Editing a nanobody against a Prunus S-protein homolog

The target is an S-protein homolog from Prunus: MARFNYGSVALLTMFIFFFTWAGLGRKTRHVRVTNALEGGSTLTVNCRSEDDDIGIQVLQPQDSFEFHFKPTFIGITRFYCGFQLPDASIHWFDVYNHWRDGRDCSECYWVIRDGGPCMFNWDNQQYDICYKWS

The starting nanobody, numbered sequentially like the target, is: QVQLQESGGGLVQAGGSLRLSCAASGNTSRIIASGWYRQAPGKERELVAGILSHGTAKYADSVKGRFTISRDNAKNTVYLQMNSLKPEDTAVYYCAVLRVIRLGEDEEADYWGQGTQVTVSS

Predicted starting complex, target first:
């Protein structure tokens, strides 16, 4: 029976511990979406999970809507929203993606700016985790 | 709020079958996942099987190939077909539902049934 060297076994064990200890488990997640468009425009937001519609929200400047959920026991939880900007274009973005967010984000707060969504960074309390529209 | 009612538990001999049902009532919109957990005396509650609203399912290793989870969306009911039952399957089985909660509802996102006993005799 071949022996694993100490480095290989320790690395695998540490990797497993890292994932389990770094994650938030199935703690309830809160998602907030805030209209931070410049120029005082309204933002229409339609969020969904797989086959379910969370509903259409029309947000005045600086208004927000929120929802919360627990991650599924299957480990794949995704909520995505269509954002209709003032020019009538519609941009889709994942406001929660368990692969991206599941370890770090129990309160997933987004502001929607003209150039794309930005998430609140709890480490420095600024909305500086930004993505461009795709 | 969601109310869950389990049924279908009971006493069965090893090798037998049972079908559990979990009917959801109340505000059943925005259910994203449903599942069955079980708890044997002196043990922690464990996931047996789960199903996403679109049909993807997951099973505990100990029940794969023997148990099948399914969902009837029209009836808001989740089923657990349990075949080839073993004495170690003896437990209280709990239905659970996960739901998205919007601002203003102020509810918990997980809902649980009262449990139904399954006893498998040798």
């Amino acid at each position: 029976m071949a022996r694993f060297n100490y480095g290989s076994v320790a690395l695998l064990t540490m990797f497993i511990f890292f994932f389990t200890w770094a994650g938030l488990g199935r703690k309830t997640r809160h998602v907030r979406v805030t209209n931070a468009l410049e120029g005082g425009s309204t933002l229409t937001v339609n969020c969904r999970s797989e086959d379910d519609d969370i509903g259409i929200q029309v947000l005045q400047p600086q208004d927000s809507f929120e929802f919360h959920f627990k991650p599924t026991f299957i480990g794949i939880t995704r909520f995505y929203c269509g954002f209709q900007l003032p020019d009538a274009s519609i941009h889709w973005f994942d406001v929660y993606n368990h692969w991206r967010d599941g370890r770090d984000c129990s309160e997933c707060y987004w502001v929607i700016r003209d150039g794309g969504p930005c998430m609140f960074n709890w480490d420095n309390q600024q909305y500086d985790i930004c993505y461009k529209w795709s | 709020q969601v109310q869950l009612q389990e049924s279908g538990g009971g006493l069965v001999q090893a090798g037998g079958s049972l079908r559990l049902s979990c009917a959801a009532s109340g505000n059943t919109s925005r259910i994203i996942a449903s599942g069955w957990y079980r708890q044997a005396p002196g043990k922690e509650r464990e996931l047996v099987a789960g199903i996403l609203s679109h049909g993807t399912a997951k099973y505990a290793d100990s029940v794969k190939g023997r148990f099948t989870i399914s969902r009837d969306n029209a009836k808001n009911t989740v089923y657990l077909q349990m075949n080839s039952l073993k004495p170690e399957d003896t437990a209280v089985y709990y239905c659970a539902v996960l739901r998205v909660i919007r601002l203003g509802e102020d509810e918990e996102a997980d809902y649980w049934g009262q449990g139904t006993q399954v006893t498998v005799s040798s």

All structures and binding changes here are computed predictions, not measurements.

Q: The starting design is the first template. Its CDR2 Ser53 grazes target Asp51, while CDR3 Ile101 rests against target His68 and hydrogen-bonds with it backbone to backbone. What does Ser53Ala + Ile101Leu do?

A: The pair is predicted to be very harmful. No reliable binding arrangement emerges, and the contacts do not explain why such modest edits cost so much.

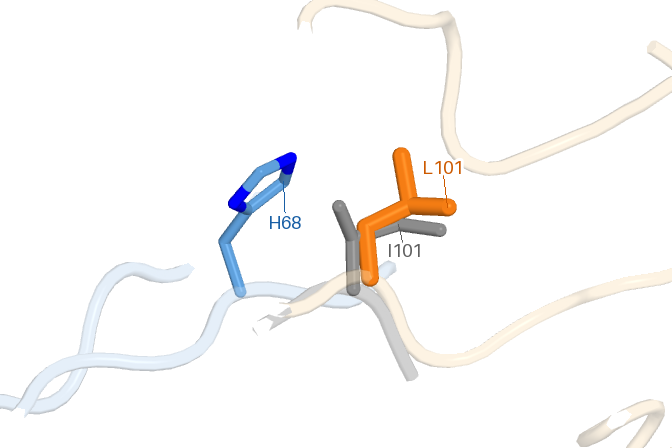
Ile101Leu beside target His68, with the old side chain gray, the new one orange and target residues blue. In every panel, a dashed line is a polar contact in that particular model; the text counts only contacts that most of the models share.

Q: Binder Gly35 in CDR1 skims target Phe73, and Leu52 in CDR2 lies against target Thr72 and Ile74. How does Gly35Ser + Leu52Asn fare?

A: It is predicted to be severely harmful, leaving the complex uncertain. Polar asparagine may suit that largely nonpolar patch poorly, or serine may crowd Phe73.

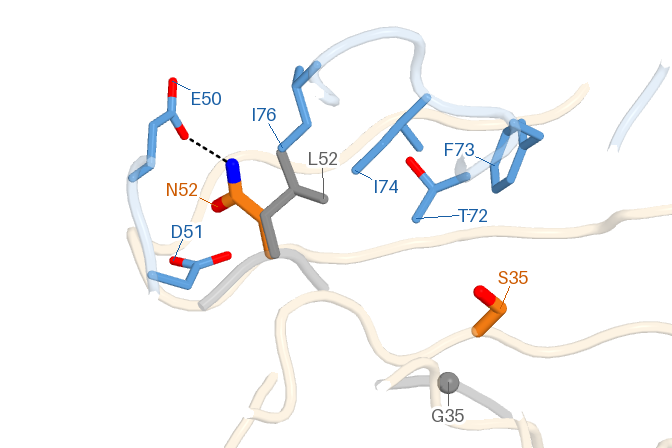
Leu52Asn + Gly35Ser near target Thr72, Phe73 and Ile74.

Q: What about Ala33Val + Ile51Tyr? Binder Ala33 in CDR1 nestles against target Thr72 and Phe73, while Ile51 in CDR2 makes no lasting contact.

A: These edits are predicted to be highly harmful, and the binder finds no settled position. Valine may be too large for alanine's place, or tyrosine may disturb the nanobody's own core.

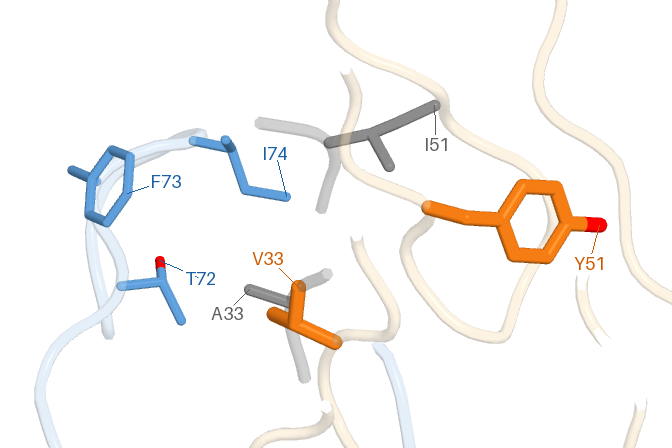
Ala33Val + Ile51Tyr with target Thr72, Phe73 and Ile74.

Q: Binder Ile31 in CDR1 brushes target Asp52, and Gly50 in CDR2 brushes target Phe73 and Ile74. What follows from Ile31Tyr + Gly50Tyr?

A: The result is predicted to be very harmful, with no dependable complex. One possibility is that glycine leaves room for the target's loop, which a ring would obstruct.

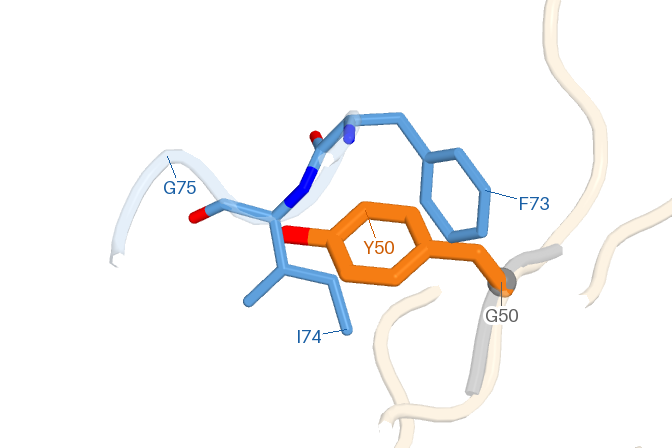
Gly50Tyr, overlaid on the template's pose, near target Phe73 and Ile74.

Q: In CDR1, binder Arg30 lightly meets target Asp52, Asp53 and Ile54. What happens with Arg30Glu + Ile51Leu, whose second edit lies away from the contacts?

A: This too is predicted to be strongly harmful, and placement becomes uncertain. Glutamate could be repelled by the two aspartates, although both failed edits at Ile51 leave that position under suspicion. The template is still the starting design.

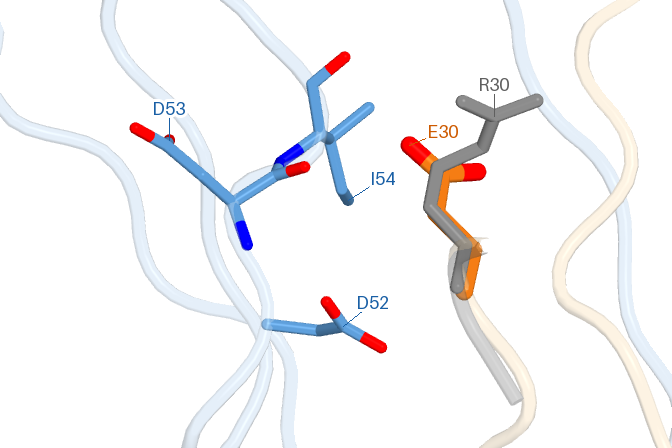
Arg30Glu, overlaid on the template's pose, near target Asp52, Asp53 and Ile54.

Q: In CDR3, binder Arg102 leans on target Ile54 and hydrogen-bonds to its backbone, while Glu107 bonds through its own backbone to target His68. What does Arg102Phe + Glu107His bring?

A: The step is predicted to be helpful and becomes the template. Phe102 gives up Ile54 and settles against target Phe67, while His107 keeps the backbone bond. Aromatic packing is a plausible gain, though neither edit is tested alone.

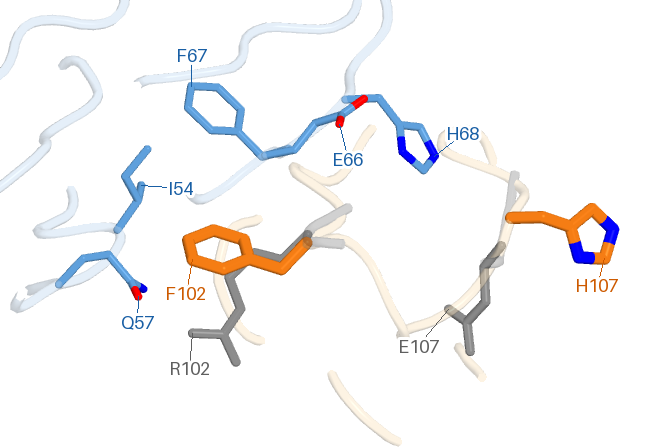
Arg102Phe + Glu107His, with the old binder overlaid on the new pose, near target Ile54, Phe67 and His68.

Q: Binder His54 in CDR2 touches target Glu50 and makes a backbone hydrogen bond to target Asp51. With Phe102 now on target Phe67, how does His54Leu + Phe102Tyr turn out?

A: It is predicted to be very harmful, and the binder shifts. Leu54 lies against both acidic residues, its backbone bonding to Glu50. Tyr102 keeps Phe67 and adds hydrogen bonds to the backbone of target Ile54 and Gly55. Leucine may be a poor neighbor for carboxylates, or the new hydroxyl may pull CDR3 out of place.

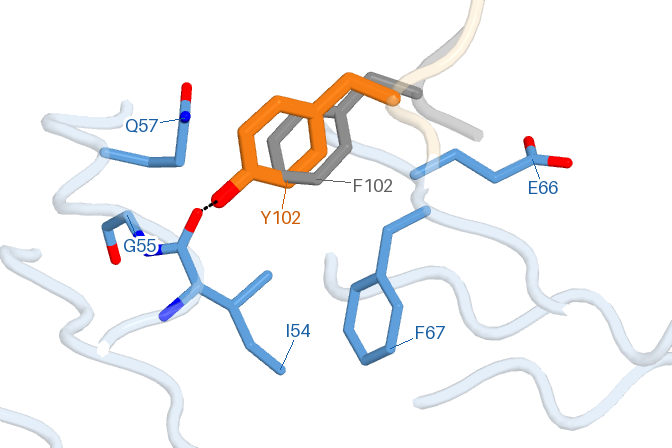
Phe102Tyr among target Ile54, Gly55 and Phe67.

Q: In this template, binder Arg30 rests on target Ile54, and Phe102 on target Phe67. What does Arg30Lys + Phe102Arg do?

A: The combination is predicted to be severely harmful, yielding no trustworthy complex. Losing the ring probably costs something, but the starting design docks with Arg102. Lysine may therefore share the blame, despite keeping the positive charge.

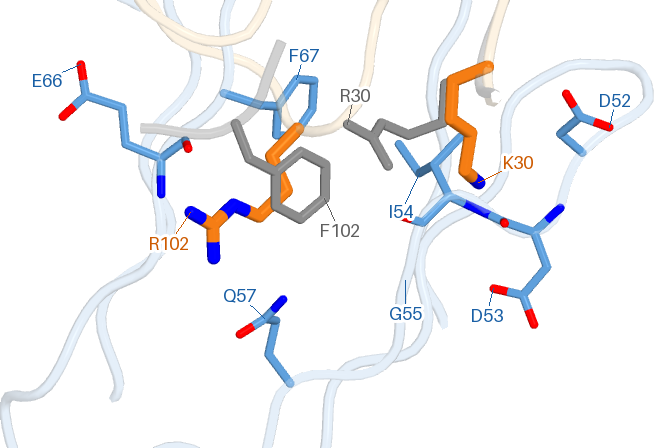
Phe102Arg + Arg30Lys, overlaid on the template's pose, near target Ile54 and Phe67.

Q: Binder Ile101 and Leu103 in CDR3 touch target His68 and Glu66 respectively, each also pairing backbone to backbone. What comes of Ile101Gly + Leu103Tyr?

A: This is predicted to be helpful, and both edits pass into the template. Both pairings survive while the side-chain packing goes. Gly101 adds another backbone bond to His68, as do binder Asp106 and Glu108, and binder Ala109 reaches target Lys70. Glycine may let the loop close around His68 as a bulkier residue cannot, though tyrosine could also contribute.

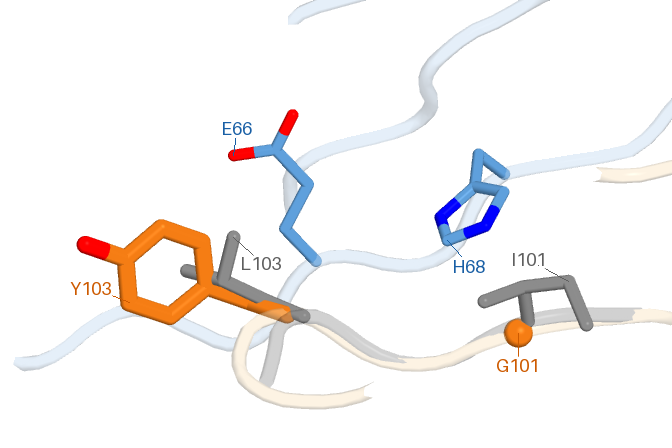
Ile101Gly + Leu103Tyr beside target Glu66 and His68.

Q: Binder Ser53 sits at the fringe of target Asp51 and Asp52, and the backbone of Glu108 bonds to target His68. How does Ser53Lys + Glu108Leu perform?

A: It is predicted to be highly harmful, with no well-defined complex, even though lysine complements the nearby acids. Serine may help shape CDR2, which would fit the earlier result with alanine, or leucine may unsettle CDR3.

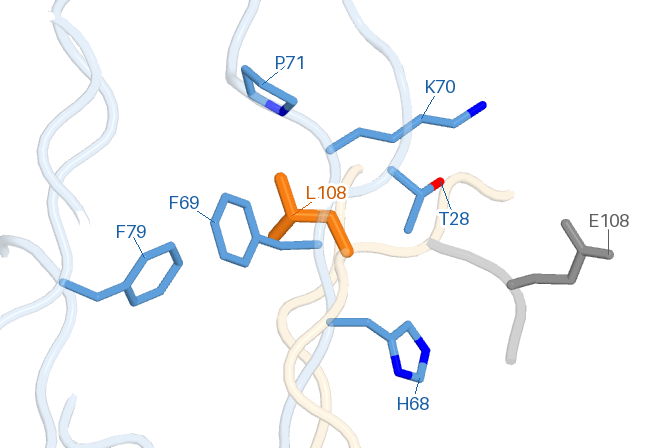
Glu108Leu, overlaid on the template's pose, near target His68, Phe69 and Lys70.

Q: Consider Ile31Thr + Leu52Ile. Binder Ile31 only grazes target Asp52, while Leu52 covers target Thr72 and Ile74. What is the effect?

A: The pair is predicted to be harmful, though less drastically. Both new residues keep the old contacts, but binder Leu98 loses target Thr72, and Tyr103 loses its backbone pairing with target Glu66. A small change in shape may tilt the binder enough to loosen distant contacts.

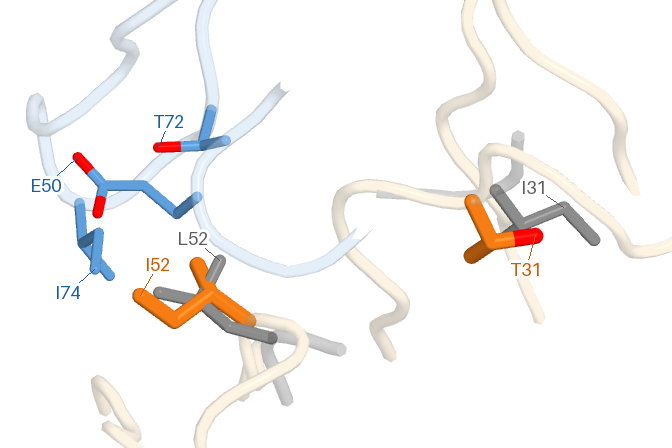
Leu52Ile + Ile31Thr near target Glu50, Thr72 and Ile74.

Q: Binder Ser34 in CDR1 skims target Phe73, and Leu98 in CDR3 presses against target Thr72 and Phe73. Where does Ser34Thr + Leu98Ser lead?

A: The outcome is predicted to be very harmful, and the binder moves. Thr34 has no lasting contact, and Ser98 merely brushes target Arg26 and Lys70. Binder Glu108 loses its bond to target His68, and Asp110 its salt bridge with Lys70. Serine is probably too small and polar to replace leucine against Phe73.

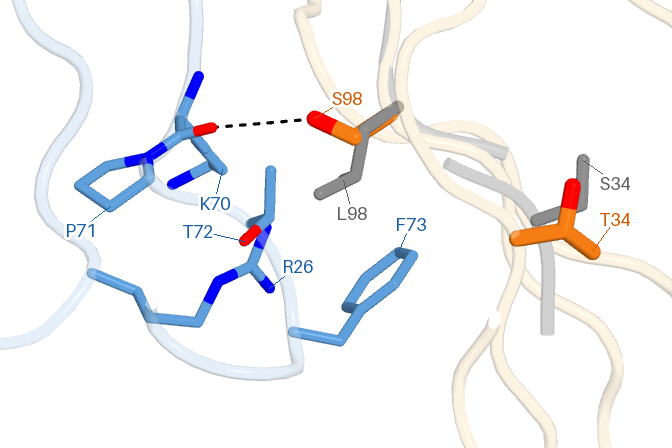
Leu98Ser + Ser34Thr near target Arg26, Lys70, Thr72 and Phe73.

Q: In CDR3, binder Val100 fits against target Phe67 and Phe79, and Asp110 forms a salt bridge with target Lys70. What does Val100Tyr + Asp110Gln do?

A: It is predicted to be strongly harmful, and no convincing complex forms. Tyrosine may overfill the space by the two rings, and neutral glutamine cannot make a salt bridge. Either could be responsible.

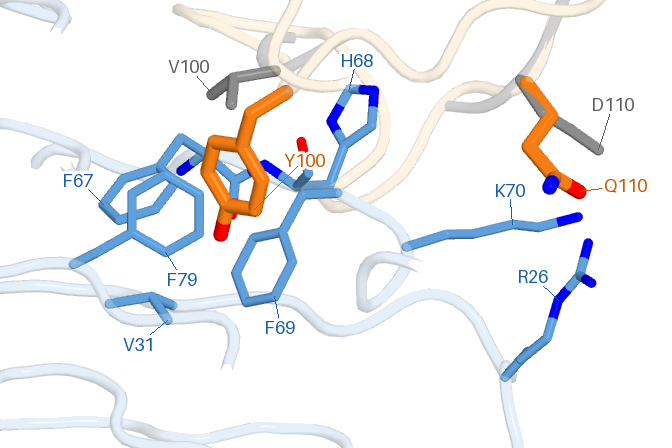
Val100Tyr + Asp110Gln, overlaid on the template's pose, near target Phe67, Lys70 and Phe79.

Q: Binder His54 now hydrogen-bonds to target Glu50 and, through its backbone, to target Asp51. The backbone of binder Asp106 bonds to target His68. What about His54Ser + Asp106Gly?

A: This step is predicted to be harmless, with little change either way, so the template stays. Ser54 and Gly106 preserve all those bonds, presumably because serine is also a donor and position 106 works through its backbone. Binder Ile32 gains target Phe79, while Ala33 loses target Thr72 and Phe73, and Leu47 loses Phe73.

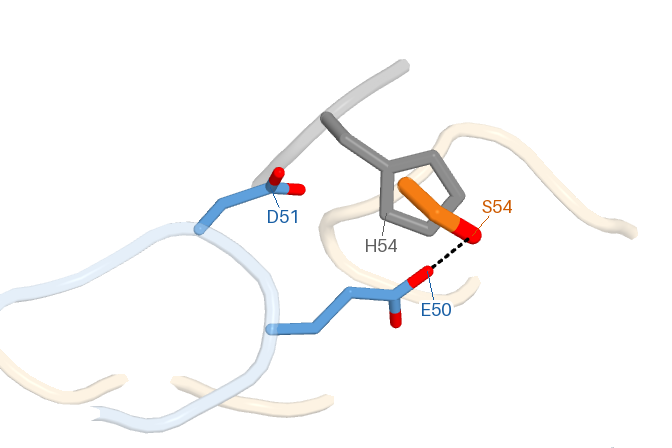
His54Ser beside target Glu50 and Asp51.

Q: In CDR3, binder Arg99 lightly touches target His68 and Phe69, and Tyr103 pairs its backbone with target Glu66. How does Arg99Met + Tyr103Phe fare?

A: These edits are predicted to be very harmful, leaving the binder's position unresolved. The contacts offer no explanation. Since position 103 also works with leucine, which has no hydroxyl, Arg99 may have a role in supporting the loop.

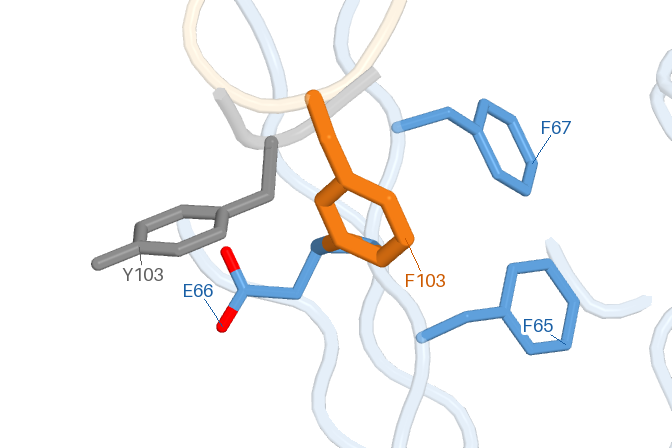
Tyr103Phe beside target Phe65, Glu66 and Phe67.

The best design overall carries Ile101Gly + Arg102Phe + Leu103Tyr + Glu107His. It is predicted to bind better than the start, with moderate confidence in its interface: QVQLQESGGGLVQAGGSLRLSCAASGNTSRIIASGWYRQAPGKERELVAGILSHGTAKYADSVKGRFTISRDNAKNTVYLQMNSLKPEDTAVYYCAVLRVGFYGEDHEADYWGQGTQVTVSS

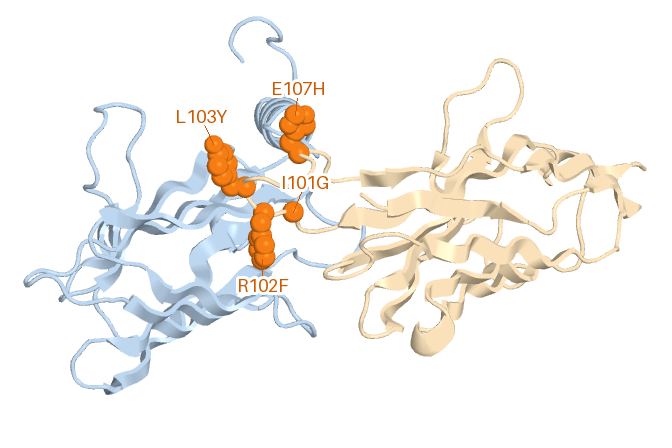
The whole final complex, with the target pale blue, the binder pale orange and side chains that differ from the start as orange spheres.

What does this target want? The predictions favor a CDR3 that pairs its backbone with target Glu66 and His68, with glycine at binder position 101, tyrosine at 103 and the backbone of 106 to 108 gathered around His68. They favor compact Val100 against target Phe67 and Phe79, aromatic Phe102 on Phe67, and acidic Asp110 opposite target Lys70.

Around the target's Thr72, Phe73 and Ile74, they favor the binder's nonpolar Ile32, Ala33, Leu47, Leu52 and Leu98, with glycines 35 and 50 left small. Near target Glu50, binder position 54 appears to suit a hydrogen-bond donor such as histidine or serine.

The predictions discourage extra bulk at binder positions 33, 50 and 100, polar replacements for leucines 52 and 98, and edits to Arg30, Ile51, Ser53 or Arg99, despite their limited contacts. Because every step changes two residues, each of these preferences remains an inference.